# Side-chain changes in a minibinder against a Pseudomonas DUF3077 domain-containing protein

Target sequence: MDGDDMVGEAEAVTARELVIILGQYHSAIARLGSGIISLAGVLRRSEDADVKQAADEAWAKLNEFIDCMEGVADGLNALTQKKEAGNGE

Starting binder sequence: MSEEERRARRELYRAIRDLLEQSAEEVKETRRAAAGFPDDPDVQRIAERGIRAYLSVLQTAVNLILAELDQ

Folding the sequences together gives this model.
């Protein structure tokens, strides 16, 4: 029964393709995060109060982004639990 | 299992291994960036939080993909 009504039956994405896309997404996020840390880390030490405040605001946004990533991780874990329950019939 | 299915599985596992090796390098780069600010505990904390969150996403997504193949 499972999967016999799959919408993407004609052009299903392979597991390998998903892993590659996931890796590209990971690399983009990691590079952006490292860049923000390096840039904001320097700018937070600025003697210019406006620059320092802008860096602090960017830092707050980075924290919010990481909160979102943790939420994605939680969501994926929930899907794993649903999948196990459905397979456990 | 057919020869073609065996090859596809090997290629998938190789892609997963490459992904994990790349992510390990990105973790090192993130920690290296944070190490430039040893006096700033917020930098240390955000780097480790980010690394943990991203790796959790990656590992869980890979596990879900692999679980689909074990059908």
């Amino acid at each position: 029964m499972d999967g016999d009504d799959m919408v993407g039956e004609a052009e299903a994405v392979t597991a390998r393709e998903l892993v590659i896309i996931l890796g590209q997404y990971h690399s983009a996020i990691a590079r952006l995060g490292s860049g923000i840390i390096s840039l904001a880390g320097v700018l937070r030490r600025s003697e210019d109060a406006d620059v320092k405040q802008a860096a602090d605001e960017a830092w707050a946004k980075l924290n919010e982004f990481i909160d979102c990533m943790e939420g994605v991780a939680d969501g994926l874990n929930a899907l794993t639990q649903k999948k196990e329950a459905g397979n456990g019939e | 299992m057919s020869e073609e299915e065996r090859r596809a599985r090997r290629e998938l596992y190789r892609a997963i291994r490459d992904l994990l090796e790349q992510s390990a390098e990105e973790v090192k780069e993130t920690r290296r960036a944070a190490a430039g600010f040893p006096d700033d505990p917020d930098v240390q904390r955000i780097a480790e939080r980010g690394i943990r969150a991203y790796l959790s996403v990656l590992q869980t997504a890979v596990n879900l993909i692999l679980a689909e193949l074990d059908q």

The site is a long helical surface of the DUF3077 protein. Nonpolar target residues, including V19, L22, W59, I66, M69 and L76, lie alongside H26 and the charged R44, D67, E70 and K83. The 71-residue binder covers it with two helices joined by a loop.

All effects on binding described here come from structure prediction, and none from experiment; the structures are likewise computed. Each round is compared with the parent sequence, the best design up to that point.

## Round 1: L12M/E29R/E68R

L12M/E29R/E68R is predicted to be harmful, and the variant has no reliable placement. In the parent sequence, L12 rests against target A15 and R16, and E68 forms a salt bridge with target K83. Reversing that charge may cause repulsion, but the mutations are not tested separately.

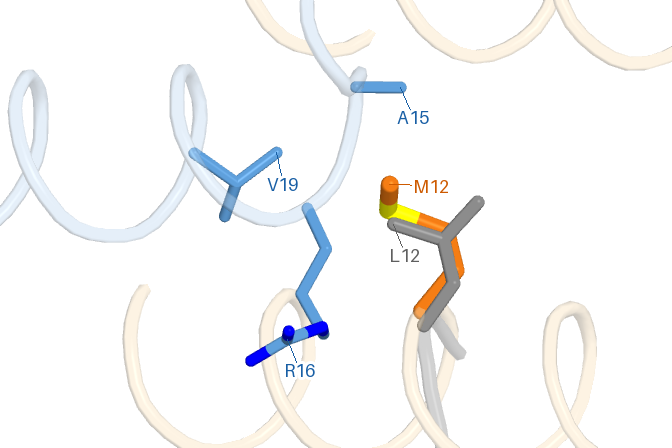
L12M beside target A15, R16 and V19, with the old side chain gray, the new one orange and target residues blue. Each close-up shows one of several predicted models, with close polar atoms joined by dashes; the text follows the consensus of the predictions, so the two can differ.

## Round 2: A34F

With A34F, the modelled interaction gets weaker. Binder A34, in the first helix, only grazes target I37. The variant cannot be placed with confidence, which suggests too little room for an aromatic ring.

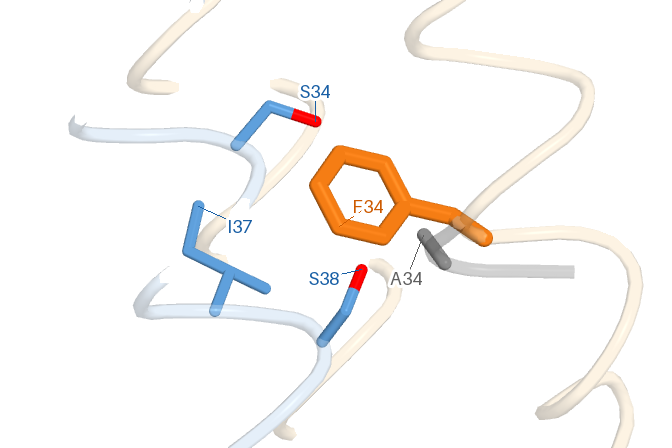
A34F near target S34, I37 and S38.

## Round 3: F37S/D40E/A53K

The F37S/D40E/A53K variant is predicted to bind worse, and its position is uncertain. In the parent sequence, F37 covers target S38, G41 and V42, D40 pairs with target R44, and A53 meets target M69. Losing the ring or forcing lysine against a nonpolar surface could each be costly.

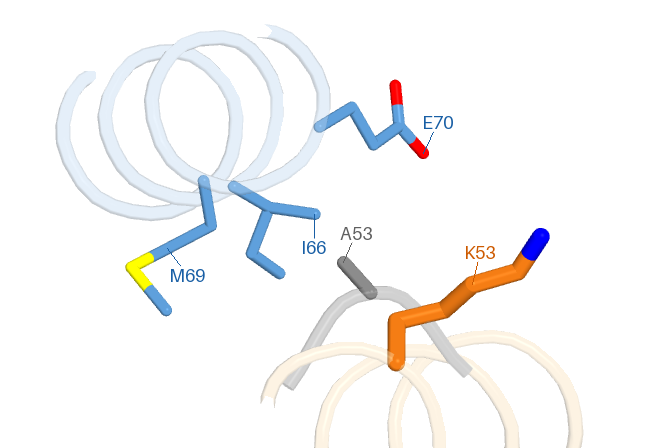
A53K laid onto the parent sequence's pose, near target I66, M69 and E70.

## Round 4: L12Y/S23Y/Y54T

L12Y/S23Y/Y54T is predicted to be harmless, but offers no gain and is not kept. Binder Y12 retains target R16 but loses A15, and binder T54 retains target H26 but loses I29. Binder Y23 reaches target G23 and H26, possibly offsetting those losses.

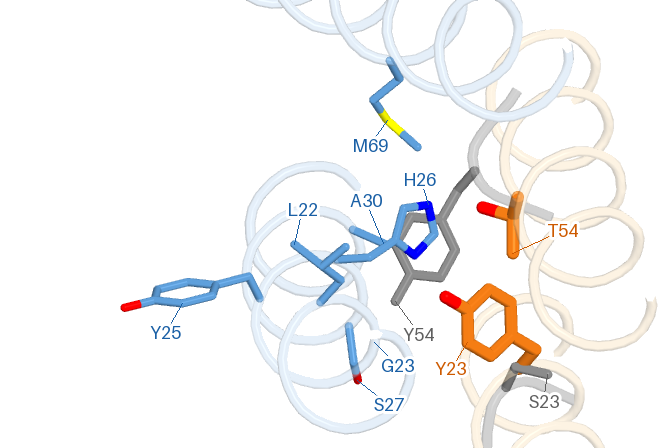
Y54T and S23Y among target G23, H26, A30 and M69.

## Round 5: Y54N

Y54N alone leaves predicted binding about the same. The second-helix tyrosine lies against target H26 and I29, whereas asparagine only skims target H26, A30 and M69. The ring therefore appears dispensable.

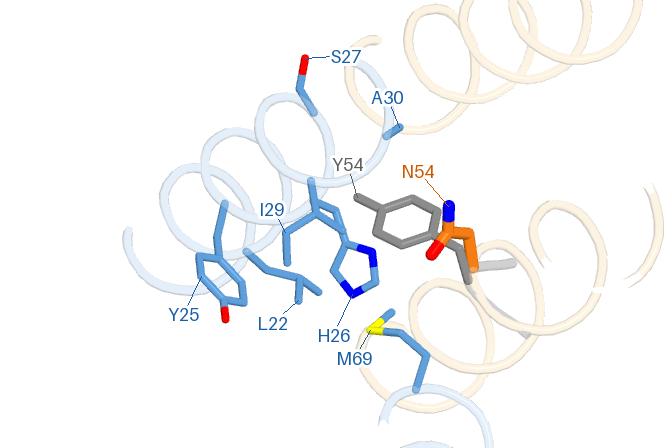
Y54N near target H26, I29, A30 and M69.

## Round 6: D42I/A47R/G50E

The modelled interaction weakens with D42I/A47R/G50E, and no dependable complex emerges. Isoleucine cannot keep binder D42's salt bridge to target R44. Binder A47 and G50 lie just within reach of target I37 and I66, respectively, where large charged replacements may fit poorly.

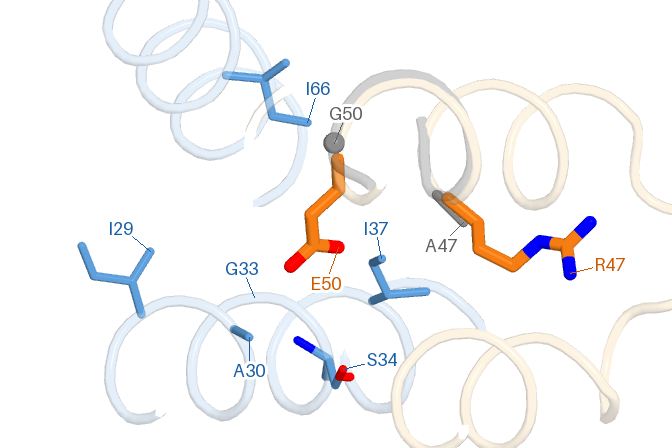
G50E and A47R near target I29, G33, I37 and I66.

## Round 7: E26D/T60A/L69A

E26D/T60A/L69A is predicted to bind far better and replaces the starting design as the parent sequence. The shorter binder D26 keeps target A30 and trades contact with target H26 for a hydrogen bond to S27. Binder A60 gives up threonine's hydrogen bond to target N77 and sits against A73 and L76, while binder A69 largely withdraws from target A15. Shorter side chains may let the helices settle more closely, though no single mutation can be credited.

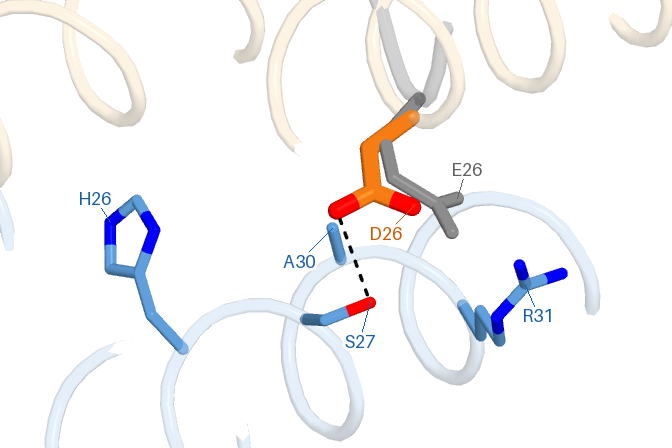
E26D beside target H26, S27, A30 and R31.

## Round 8: A34F/L58H/I65Y

A34F/L58H/I65Y is predicted to be very harmful, leaving no trustworthy arrangement. A34F is already unfavorable alone. In addition, binder L58 contacts target H26, and binder I65 fits among target A15, L18 and V19, a nonpolar patch that tyrosine may overfill.

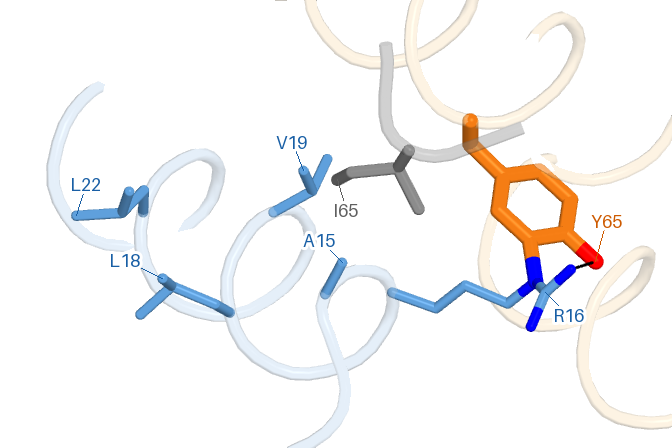
I65Y near target A15, L18, V19 and L22.

## Round 9: D26Y/V43R/R49N

With D26Y/V43R/R49N, the modelled interaction gets much weaker. Binder R43 keeps valine's contact with target W59 but brings positive charge near target R44 and R45, a likely source of repulsion. Binder Y26 loses the hydrogen bond to target S27, and binder N49 loses the salt bridges to target D67 and E70.

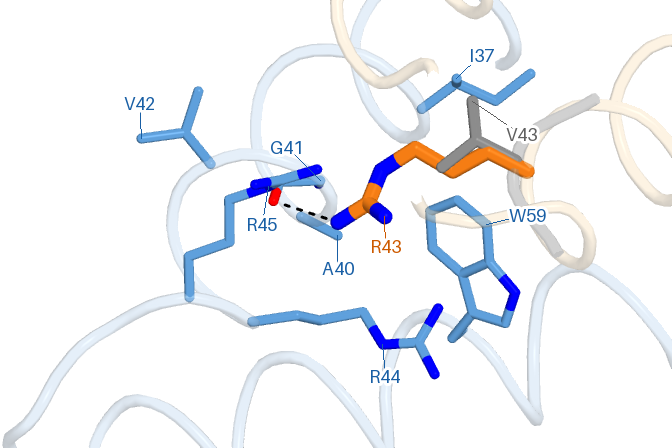
V43R beside target G41, R44, R45 and W59.

## Round 10: L20R/T30I

L20R/T30I is predicted to be helpful and is carried forward. Binder position 20 makes no consistent target contact before or after. Binder I30 exchanges threonine's hydrogen bond to target S34 for nonpolar contact with target A30, while binder Y54 gains contacts with target H26 and I29. Position 30 is the likelier contributor, although it is not isolated.

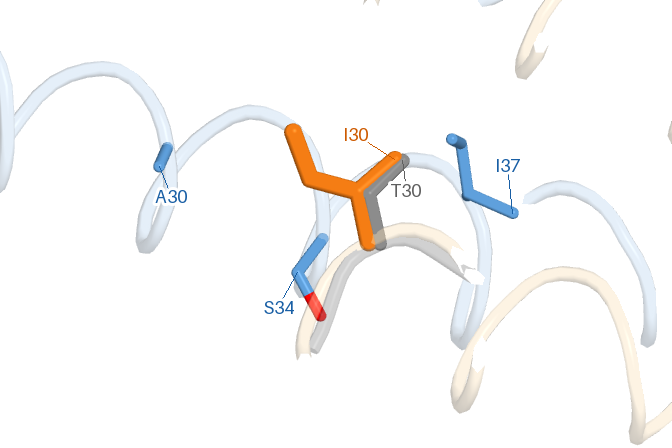
T30I near target A30, S34 and I37.

## Round 11: S23L/F37H

The S23L/F37H variant is predicted to bind worse. Binder L23 loses serine's faint contact with target H26. In the loop, binder H37 still meets target G41 and V42 and hydrogen-bonds to the S38 backbone. A polar ring may suit this patch less well than phenylalanine despite that bond.

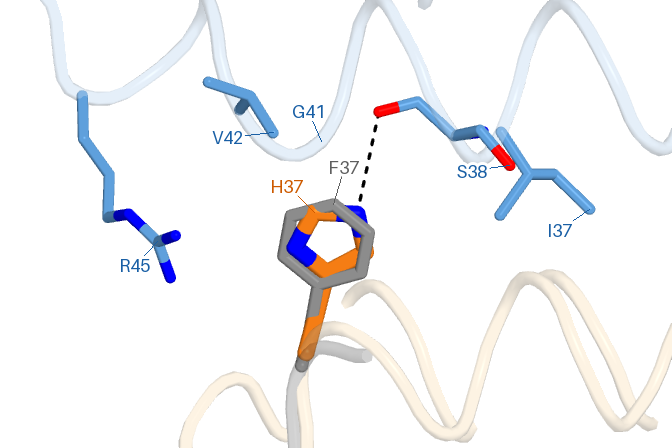
F37H beside target S38, G41 and V42.

## Round 12: E29L/R49T

Predicted binding is essentially unchanged by E29L/R49T, which is not kept. Binder T49 loses arginine's hydrogen bonding to target N63 and salt bridges to D67 and E70, while binder L29 gains contact with target R31 and S34. Either the charge pairs contribute little or the leucine compensates.

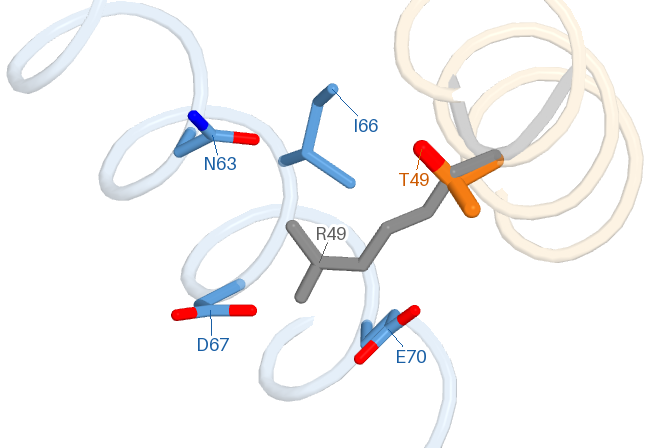
R49T near target N63, I66, D67 and E70.

## Round 13: I30V

I30V is predicted to be harmless, and the parent sequence keeps isoleucine. Both branched side chains reach target A30, so the extra carbon seems to matter little.

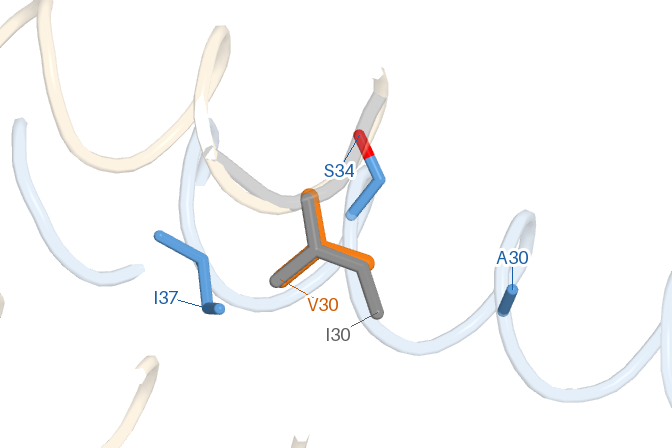
I30V beside target A30, S34 and I37.

## Round 14: L19H/A33V/A60S

The modelled interaction holds steady with L19H/A33V/A60S, and the parent sequence stands. Binder H19 leaves target V19 and L22 for G23 and a hydrogen bond to H26. Binder V33 shifts from target S34 toward S38, and binder S60 hydrogen-bonds to target A73 and N77. Packing lost at binder I30, Y54 and A61 may cancel these gains.

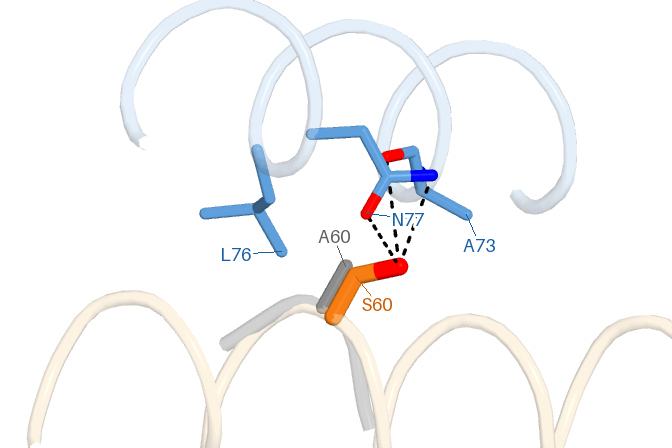
A60S near target A73, L76 and N77.

## Round 15: D42E/G50E/E68L

D42E/G50E/E68L is predicted to bind far worse. The binder shifts, and its salt bridges from position 42 to target R44 and from position 68 to target K83 disappear. Binder E50 now meets target L22 and F65, and binder L68 meets target L39, L43 and V51. As in round 6, glutamate may not fit where glycine sat, though the lost charge pairs could also matter.

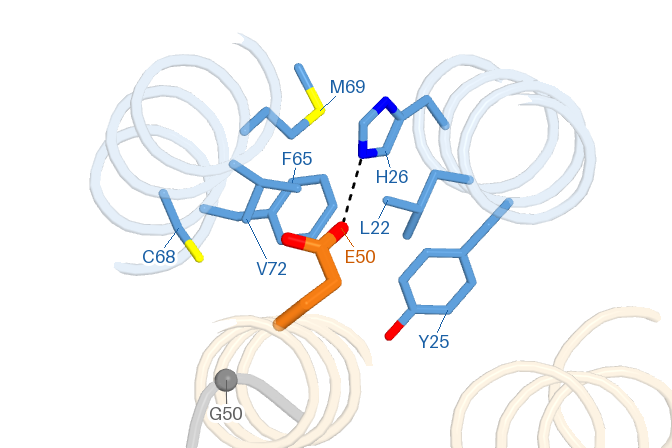
G50E with the old binder laid onto the new pose, near target L22, F65 and M69.

## Round 16: D18E/L55D/N63D

D18E/L55D/N63D is predicted to be neutral and is not retained. Binder positions 18 and 55 have no lasting target contact in either form, and position 63 only brushes target T80 after the mutation. Their peripheral location probably explains the tolerance.

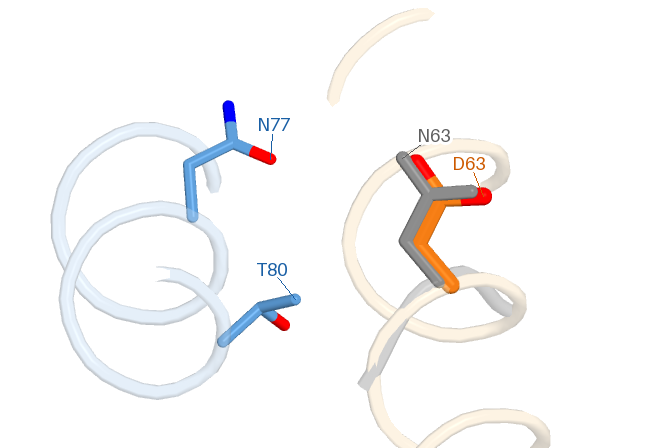
N63D near target N77 and T80.

## Round 17: F37Y/L58H

F37Y/L58H makes the modelled interaction weaker. Both residues keep their packing, with binder Y37 adding hydrogen bonds to the target backbone at S38 and V42, and binder H58 bonding to target H26. Binder Y54, however, loses its hydrogen bonding to target H26 and its contact with I29. The new bonds may not repay the cost of burying polar groups.

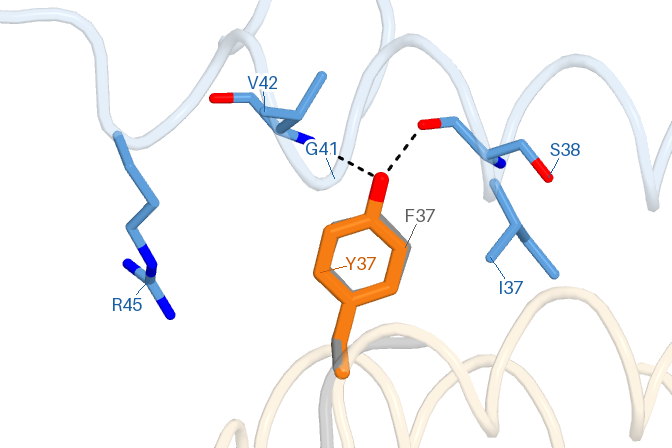
F37Y beside target S38, G41 and V42.

## Round 18: F37D

F37D alone is predicted to be very harmful, and the binder can no longer be placed reliably. A small charged group replaces the ring that covers target S38, G41 and V42. Together with the other variants at this position, this suggests that the patch needs a large nonpolar partner.

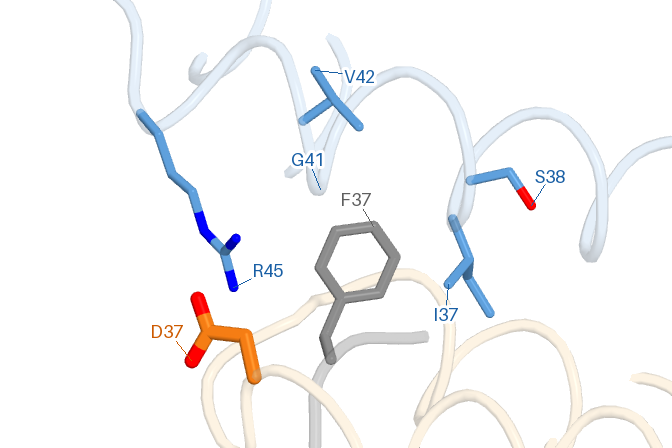
F37D laid onto the parent sequence's pose, near target S38, G41 and V42.

## Round 19: Y54M

With Y54M, the modelled interaction gets stronger, and the mutation is kept. Methionine gives up tyrosine's hydrogen bonding to target H26, retains packing with target H26, I29 and A30, and adds M69. Binder S23 now hydrogen-bonds to target H26. Since the earlier threonine and asparagine variants are neutral, the gain plausibly reflects a flexible nonpolar fit more than removal of the ring.

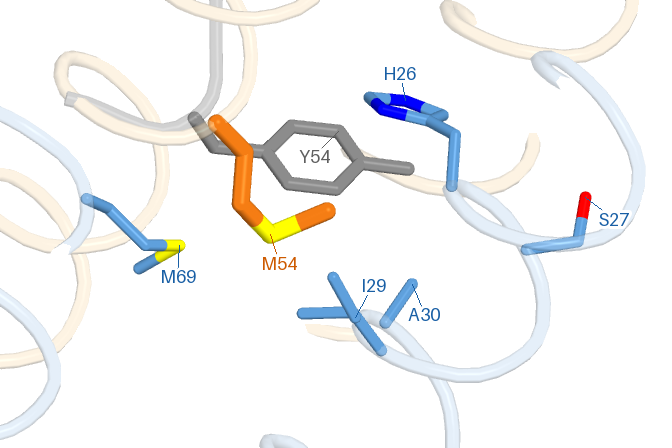
Y54M among target H26, I29, A30 and M69.

## The final design: L20R/E26D/T30I/Y54M/T60A/L69A

The best design combines the mutations of rounds 7, 10 and 19. It is predicted to bind far better than the starting design, with a confidently modelled interface.

Final binder sequence: MSEEERRARRELYRAIRDLREQSAEDVKEIRRAAAGFPDDPDVQRIAERGIRAMLSVLQAAVNLILAEADQ

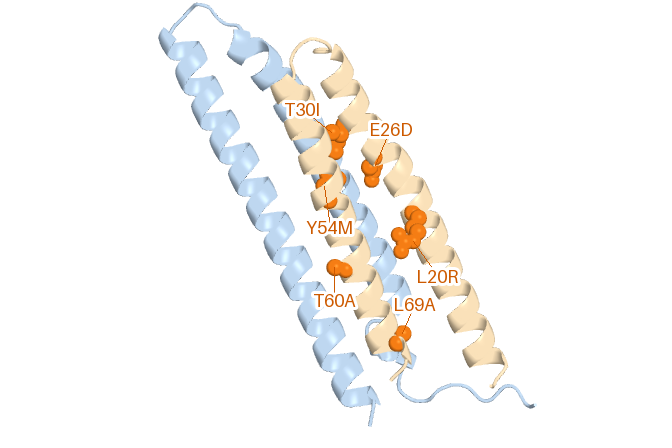
The whole final complex, with the target pale blue, the binder pale orange and side chains that differ from the start as orange spheres.

## What the predictions favor against this target

The predictions favor a closely fitting nonpolar face. The clearest preferences are phenylalanine at binder position 37, over target S38, G41 and V42, and methionine at 54, between target H26, I29 and M69. Isoleucine or valine suits binder position 30. Binder V43, I46, V57, L58, L64 and I65 extend this face, although their individual contributions are untested. The short binder residues D26, A60 and A69 are favored as a group.

At the edges, binder D40 and D42 pair with target R44, binder D26 with target R31, and binder E68 with target K83. Variants that replace D42 or E68 are predicted to bind worse, always alongside other mutations, whereas binder R49 appears replaceable in at least one combination.

The predictions argue against a bulky ring at binder position 34 and polar replacements for F37. Less directly, they disfavor positive charge at 43, large charged residues at 47, 50 and 53, and histidine at 58. Added hydrogen bonds do not reliably improve predicted binding, particularly when nonpolar packing is lost in exchange.